Our target is the eukaryotic Sm protein F.

Here is its sequence: MLLCLQTVPLNPKPFLNNLTGKPVIVKLKWGMEYKGYLVSVDSYMNLQLANSEEYIDGQFTGNLGEILIR

And here is the minibinder we started from: MKLLQMLENSNGEPLIVPYDVDDVKNEEDFEEYVEENWDEFEEIAKKYGGKFELFLIDPEKELIIAILEYDLDDNQ

The two are predicted to dock like this:
Amino acid sequence: MLLCLQTVPLNPKPFLNNLTGKPVIVKLKWGMEYKGYLVSVDSYMNLQLANSEEYIDGQFTGNLGEILIR
Amino acid sequence: MKLLQMLENSNGEPLIVPYDVDDVKNEEDFEEYVEENWDEFEEIAKKYGGKFELFLIDPEKELIIAILEYDLDDNQ
Repeated sequence: MLLCLQTVPLNPKPFLNNLTGKPVIVKLKWGMEYKGYLVSVDSYMNLQLANSEEYIDGQFTGNLGEILIR
Repeated sequence: MKLLQMLENSNGEPLIVPYDVDDVKNEEDFEEYVEENWDEFEEIAKKYGGKFELFLIDPEKELIIAILEYDLDDNQ
């Protein structure tokens, strides 16, 4: 098990903006998962997805379009 | 604080698992949280190749406080 620890404070925006425009999966509690294209990430970790699909317990439940995950 | 577990699925797509960790206020609390919740992080990572990062983020200060990197398949 490899452990690499970085403890120097860093600006999160450049790091997180590399994920925008990519398809991502956001896994939440209660068995909820959302797959979509990451439109934006703010420093409060609000994730805006486009063309999102909802999966509950691994089962597709619908297209939700644009959603915001707080 | 916010905690993100970040990894890739079997297709190489980013997988993001956010956690609200309101009781974590510093690096020491973060290490304790990781130990107490390790089985949850490991269970997710095992499905997808065993590599992941944990990011501790203070959104009010707009700072990443700590980053931990793990590889469950890495035999030390």

All structures and binding effects here are computed predictions, and experiments might show otherwise.

The first mutant carried two binder substitutions, P18A and E62K, and it scored far below the starting design, our initial baseline. The binder's P18, on strand 2, had rested against target V26 and L28, while E62, on strand 4, had hydrogen-bonded to target S43. Alanine offers less nonpolar surface and lysine reverses a charge, so either could have hurt. The mutant could not be placed reliably on the target, leaving no new contacts to inspect.

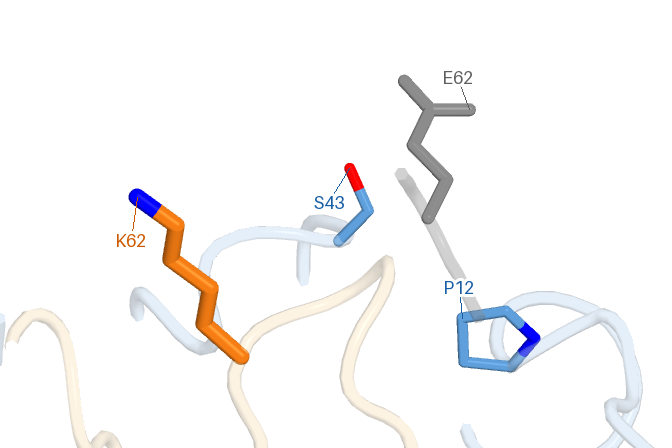
E62K overlaid on the baseline pose near target P12 and S43, with the old side chain gray, the new one orange and target residues blue. Throughout, dashed lines are the polar contacts of just the one model drawn; the text counts only contacts that most of the models share.

Next, E62K was paired with P59D. This combination was predicted to diminish binding. In the baseline, the binder's loop residue P59 lay against target Y44, a favorable meeting of proline and aromatic rings. Aspartate may have both loosened the loop and suited that surface poorly, but no dependable complex emerged, and E62K could equally have been responsible.

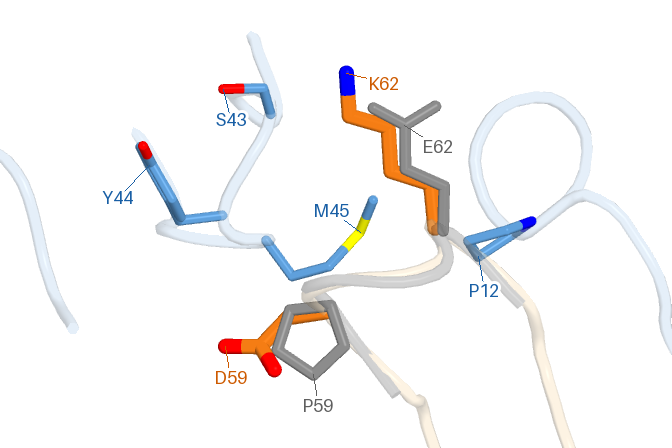
E62K and P59D beside target P12, S43, Y44 and M45.

With F55V and D71L, the third mutant scored about level with the baseline, which we kept. On binder strand 3, valine still reached target F15, as phenylalanine had, suggesting that an aromatic ring was not required. The binder's D71 had only grazed target M1 and L2, and leucine merely brushed M1.

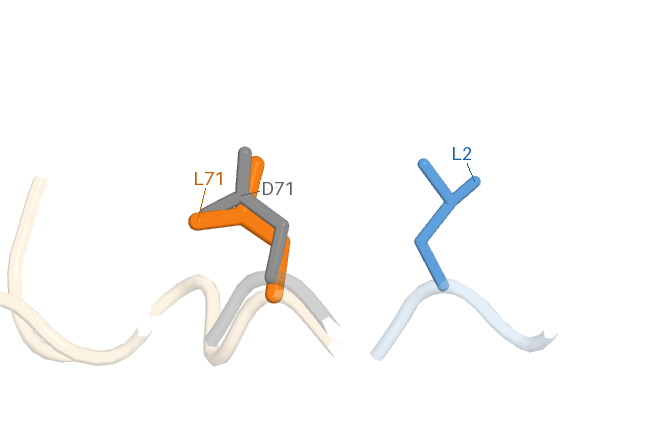
D71L next to target L2.

What about P59Y together with E62V? That mutant scored below the baseline. Its position on the target was uncertain, so we can reason only from the old contacts. Valine could not reproduce the side-chain hydrogen bond from binder E62 to target S43, and tyrosine lacked the backbone restraint that proline had supplied beside target Y44. Either loss might have mattered.

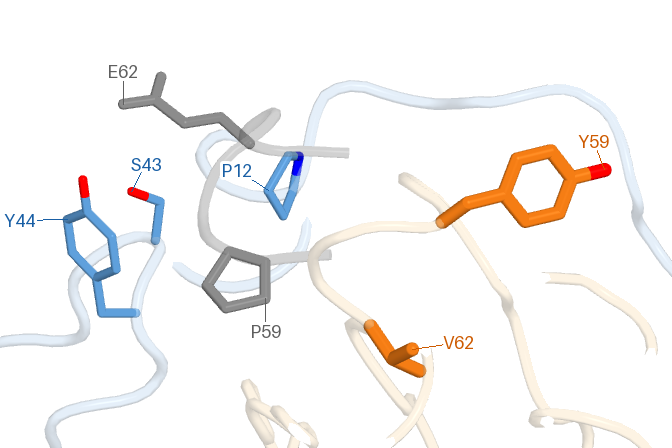
E62V and P59Y overlaid on the baseline pose, with target P12, S43 and Y44.

Then came I16K and I64E, which were predicted to diminish binding sharply. The binder's I16 had touched target L47 while its backbone paired with target I25 and K27. Binder I64 had nestled among target L10, P12 and F15, with a backbone hydrogen bond to L10. No trustworthy arrangement was found for the mutant, plausibly because burying charges against nonpolar surfaces strips away their water with little in return.

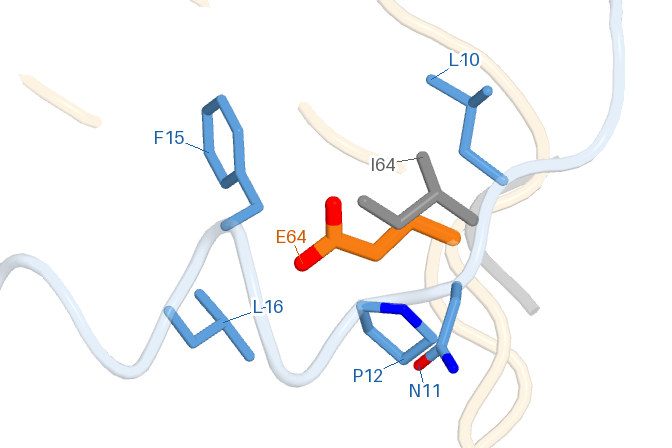
I64E overlaid on the baseline pose among target L10, N11, P12, F15 and L16.

The sixth mutant, F55W with Y70I, left predicted binding essentially unchanged and was not adopted. Tryptophan retained the contact with target F15 and extended to L16. On binder strand 4, Y70 had leaned on target M1, whereas isoleucine met target L3. Position 55 thus appeared to accept both smaller and larger hydrophobic residues.

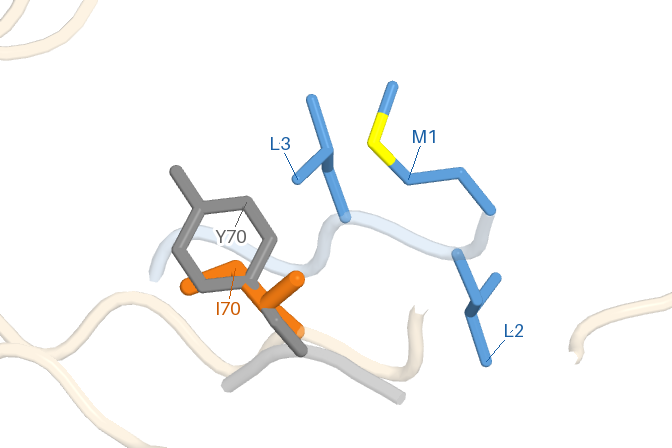
Y70I alongside target M1, L2 and L3.

Combining L68P with D71L gave a mutant that scored below the baseline. The binder's L68 had sat against target L3 and L5, between two binder residues that hydrogen-bonded to the target backbone. Proline lacks an amide hydrogen and fits strands poorly, so it may have disturbed that pairing, though the modelled complex was too uncertain to show it. D71L, tolerated earlier, was the weaker suspect.

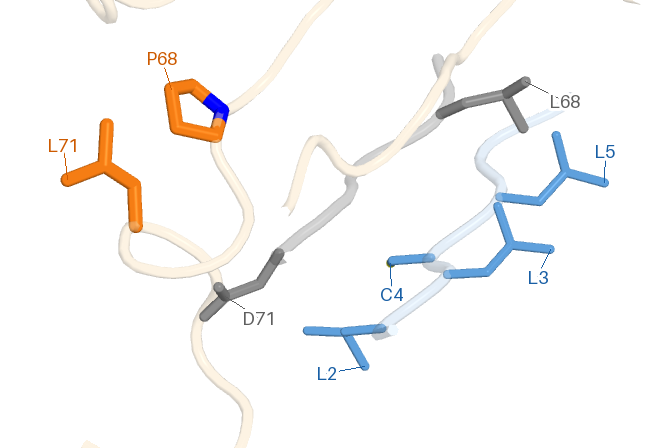
D71L and L68P overlaid on the baseline pose along target L2, L3, C4 and L5.

For I57S plus Q76R, predicted binding hardly moved, and the baseline stood. Serine on binder strand 3 still touched target M45, as isoleucine had. At the binder's tail, Q76 had made glancing contact with target M1, and arginine found no lasting partner. Apparently neither original side chain was essential.

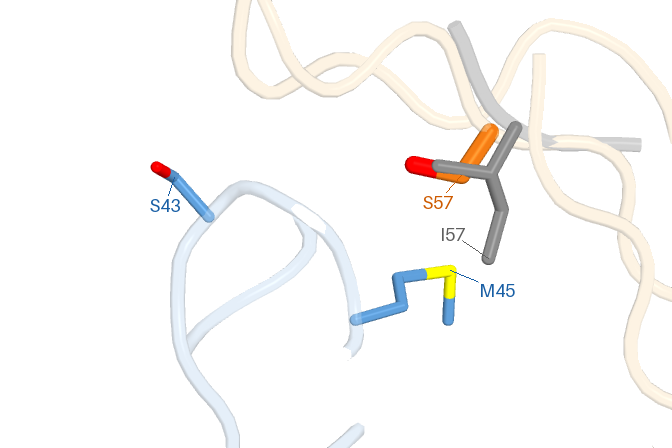
I57S near target S43 and M45.

The ninth mutant introduced V17F and Q76E, and it scored below the baseline. The binder's V17, on strand 2, had lain against target K27. Valine favors strands, and a bulky phenylalanine might have crowded the pairing there. Since binder Q76 had scarcely engaged the target, V17F seemed the likelier cause, but we had neither a separate test nor a reliable mutant complex.

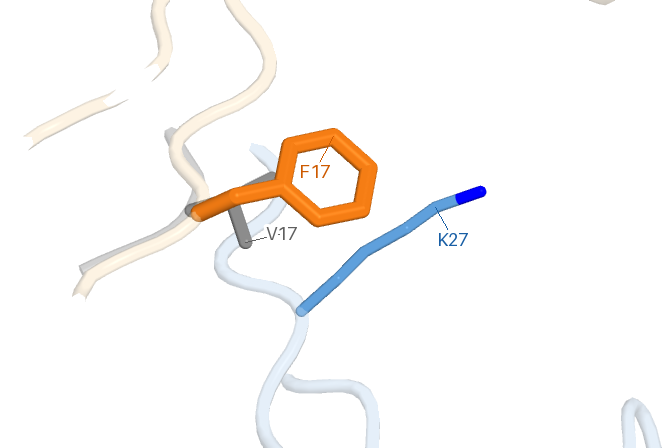
V17F beside target K27.

Two smaller side chains followed, I16A and I57V, and together they were predicted to diminish binding. The original isoleucines had contacted target L47 and M45, respectively; where their replacements sat remained unresolved. Because binder position 57 had tolerated serine, suspicion fell on I16A. Alanine can still make backbone hydrogen bonds, so position 16 probably needed hydrophobic bulk as well.

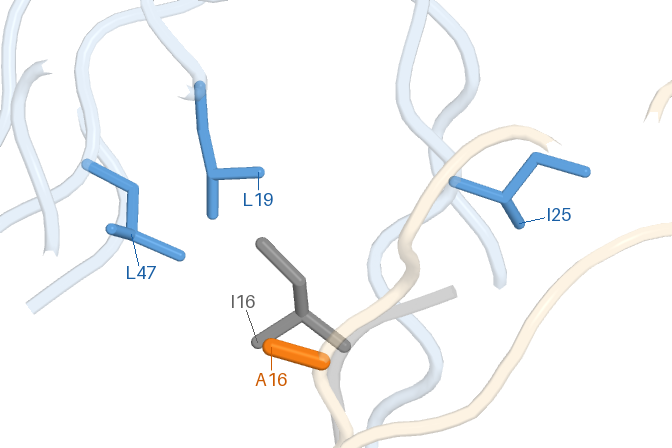
I16A overlaid on the baseline pose, with target L19, I25 and L47.

Now consider P14V with L63E. This mutant scored above the baseline. On binder strand 2, valine gave up proline's contacts with target L19 and V24 but preserved the backbone hydrogen bond to I25. Glutamate at binder position 63 touched target P9, just as leucine had. Elsewhere, binder I16 picked up target V24, and binder K47 no longer sat near the similarly charged target K27. Valine may have made a more regular pairing strand, although its effect could not be separated from that of L63E. Both substitutions entered the new baseline.

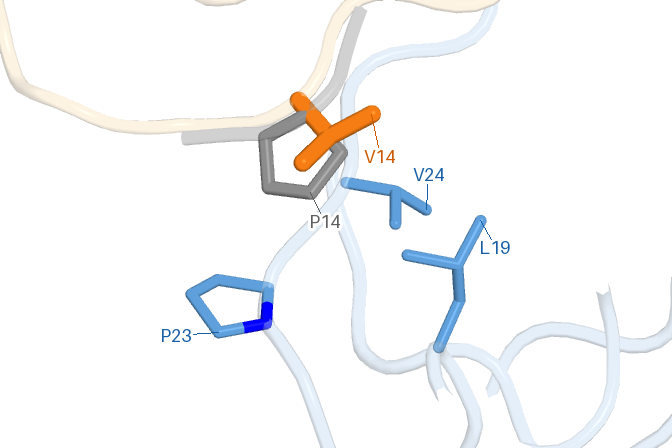
P14V with target L19, P23 and V24.

On that background, K2S and N75D were predicted to diminish binding greatly. The binder's K2, on strand 1, had rested on target M45, despite the nearby positive charge of target R70. Binder N75 had touched target M1 and hydrogen-bonded to its backbone. Serine lacks lysine's long hydrocarbon stem, and aspartate lacks asparagine's hydrogen-bond donor. With no credible placement for the mutant, both explanations remained open.

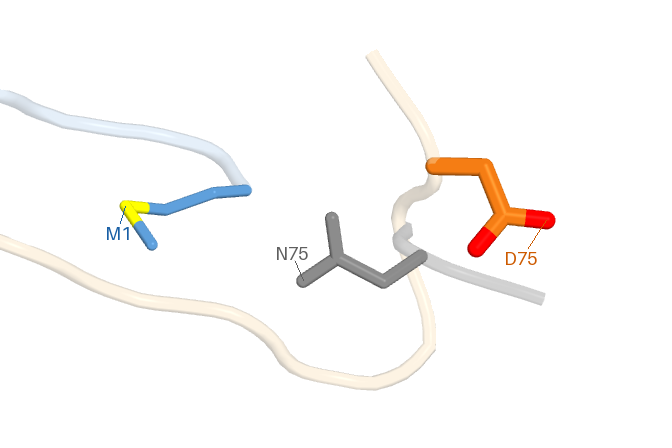
N75D overlaid on the baseline pose near target M1.

N75D appeared again, this time with L68Q, and the mutant scored on a par with the baseline without replacing it. Binder L68 had contacted target L3, while glutamine only skimmed target L5. Aspartate let go of target M1, as did binder Y70, and binder F30 lost target L5. These contacts near the target's N-terminus therefore looked dispensable, which pointed to K2S as the main problem in the previous mutant.

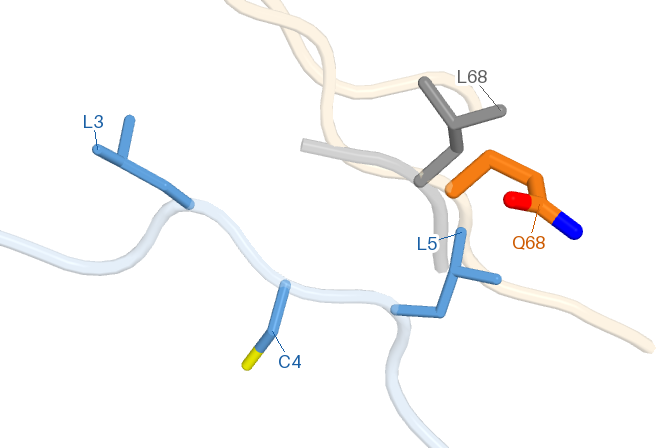
L68Q alongside target L3, C4 and L5.

The fourteenth mutant combined I16R and E69L. It scored far below the baseline. Binder I16 had been tucked against target V24 and L47, whereas binder E69 had only brushed target L2, L3 and C4. No convincing complex was obtained, but a charge in that hydrophobic site was the natural suspect. Lysine, alanine and arginine at position 16 had now all accompanied losses.

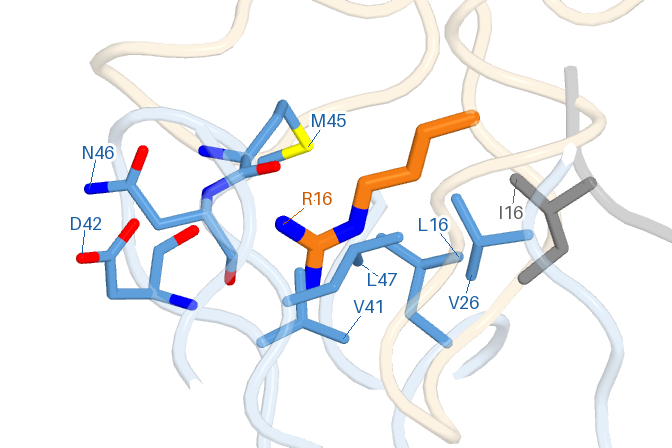
I16R overlaid on the baseline pose amid target residues including L16, V26, M45 and L47.

Next were K47Q and I64F, a pair predicted to boost binding. Binder I64 had contacted target L10 and P12; phenylalanine kept both and added F15, although the backbone hydrogen bond to L10 disappeared. Binder I16, F30 and N75 also lost their packing against target L47, L5 and M1, respectively. A broad aromatic ring plausibly suited the patch around target P12 and F15. Neither lysine nor glutamine at binder position 47, in the helix, held a steady target contact, but an indirect contribution remained possible. The baseline now took on both substitutions.

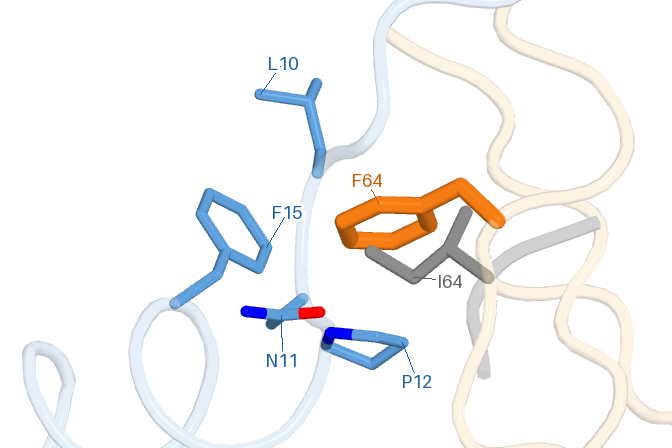
I64F among target L10, N11, P12 and F15.

When Y19F was combined with E62K, the result scored below this baseline. Binder position 19 had no lasting target partner before or after. Binder E62 had lightly touched target N11, P12, K13 and S43, and lysine settled against S43. Binder I44 and I57 lost target K27 and P12, respectively, while binder I16 regained target L47 and binder F30 and E31 met target L5. Lysine may have been unwelcome near the positive target K13, which would fit the earlier E62K mutants, though it was never tested alone.

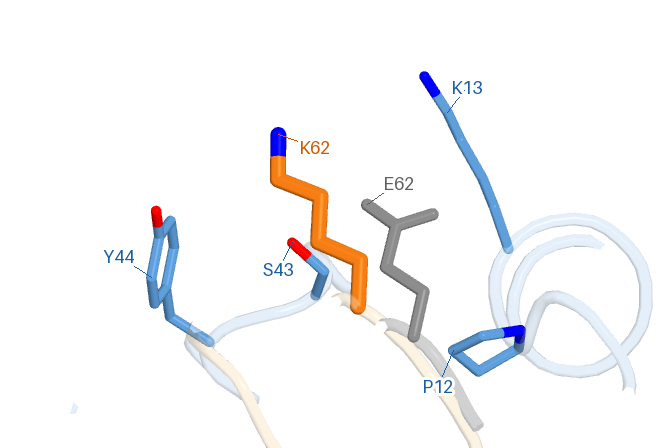
E62K near target P12, K13, S43 and Y44.

The seventeenth mutant, L7Q with A66G, scored above the baseline and took its place. The local contacts did not explain why. Binder L7, on strand 1, had no steady target partner, and A66, on strand 4, had only grazed target C4; neither replacement engaged the target. Farther away, binder K2 gained a hydrogen bond to the backbone of target Y44, binder I16 and P18 picked up target L47 and M45, respectively, and binder V17 lost target K27. Perhaps the pair let the binder settle differently.

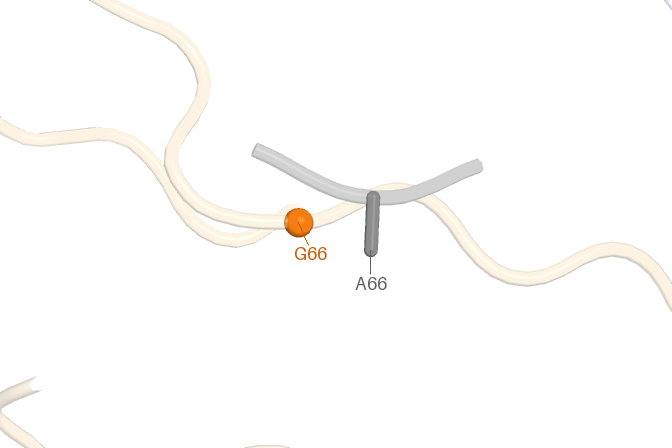
A66G, with no target residue near enough to be drawn.

Then L4V and I57H were made together, and they were predicted to diminish binding severely. Valine on binder strand 1 still touched target M45, as leucine had. Histidine kept isoleucine's contact with target P12 and added S43, including a hydrogen bond to its backbone. Binder V17, E69 and Y70 also gained contacts, with target K27, C4 and L3, respectively. However, binder K2 lost its packing and hydrogen bond with target Y44, and binder P18 lost target M45. Those losses may have outweighed the gains, with either substitution to blame, and neither was kept.

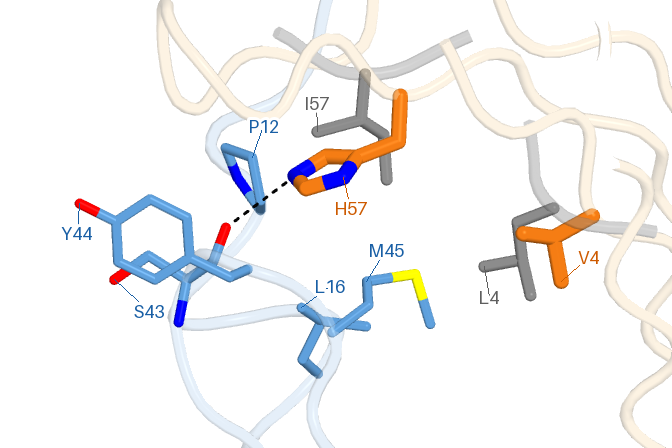
I57H and L4V with target P12, L16, S43, Y44 and M45.

So the best design overall was the seventeenth mutant, carrying L7Q, P14V, K47Q, L63E, I64F and A66G. It scored far above the starting design, and its interface was predicted with confidence.

Here is its sequence: MKLLQMQENSNGEVLIVPYDVDDVKNEEDFEEYVEENWDEFEEIAKQYGGKFELFLIDPEKEEFIGILEYDLDDNQ

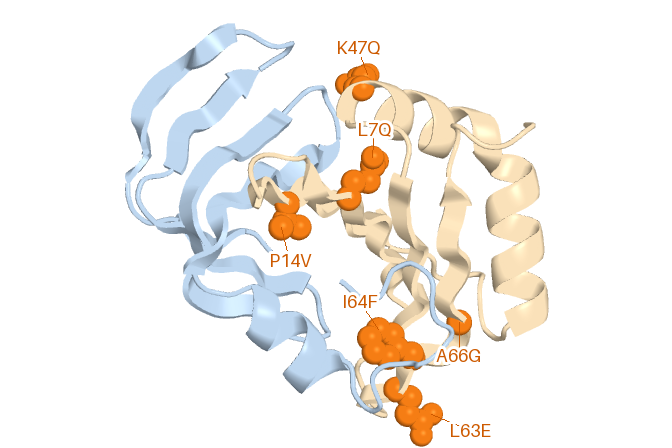
The whole final complex, with the target pale blue, the binder pale orange and side chains that differ from the start as orange spheres.

What, then, did this target want from a binder? The predictions favored a strand at binder positions 14 to 18, paired with the target backbone at P23, I25 and K27. That meant valine at 14, a substantial hydrophobic residue such as isoleucine at 16 facing target V24 and L47, and probably valine and proline retained at 17 and 18. They also favored phenylalanine at binder position 64 against target P12 and F15, supported by a hydrophobic residue of flexible size at 55. Around target S43, Y44 and M45, they favored keeping the binder's long K2, nonpolar L4, rigid P59 and hydrogen-bonding E62.

The predictions argued against charges at binder positions 16 and 64, short side chains at 2 and 16, lysine at 62, proline at 68, and L4V combined with I57H. Side-chain contacts with the target's N-terminus seemed to matter much less. Because the substitutions always came in pairs, each preference at a single position remains an inference.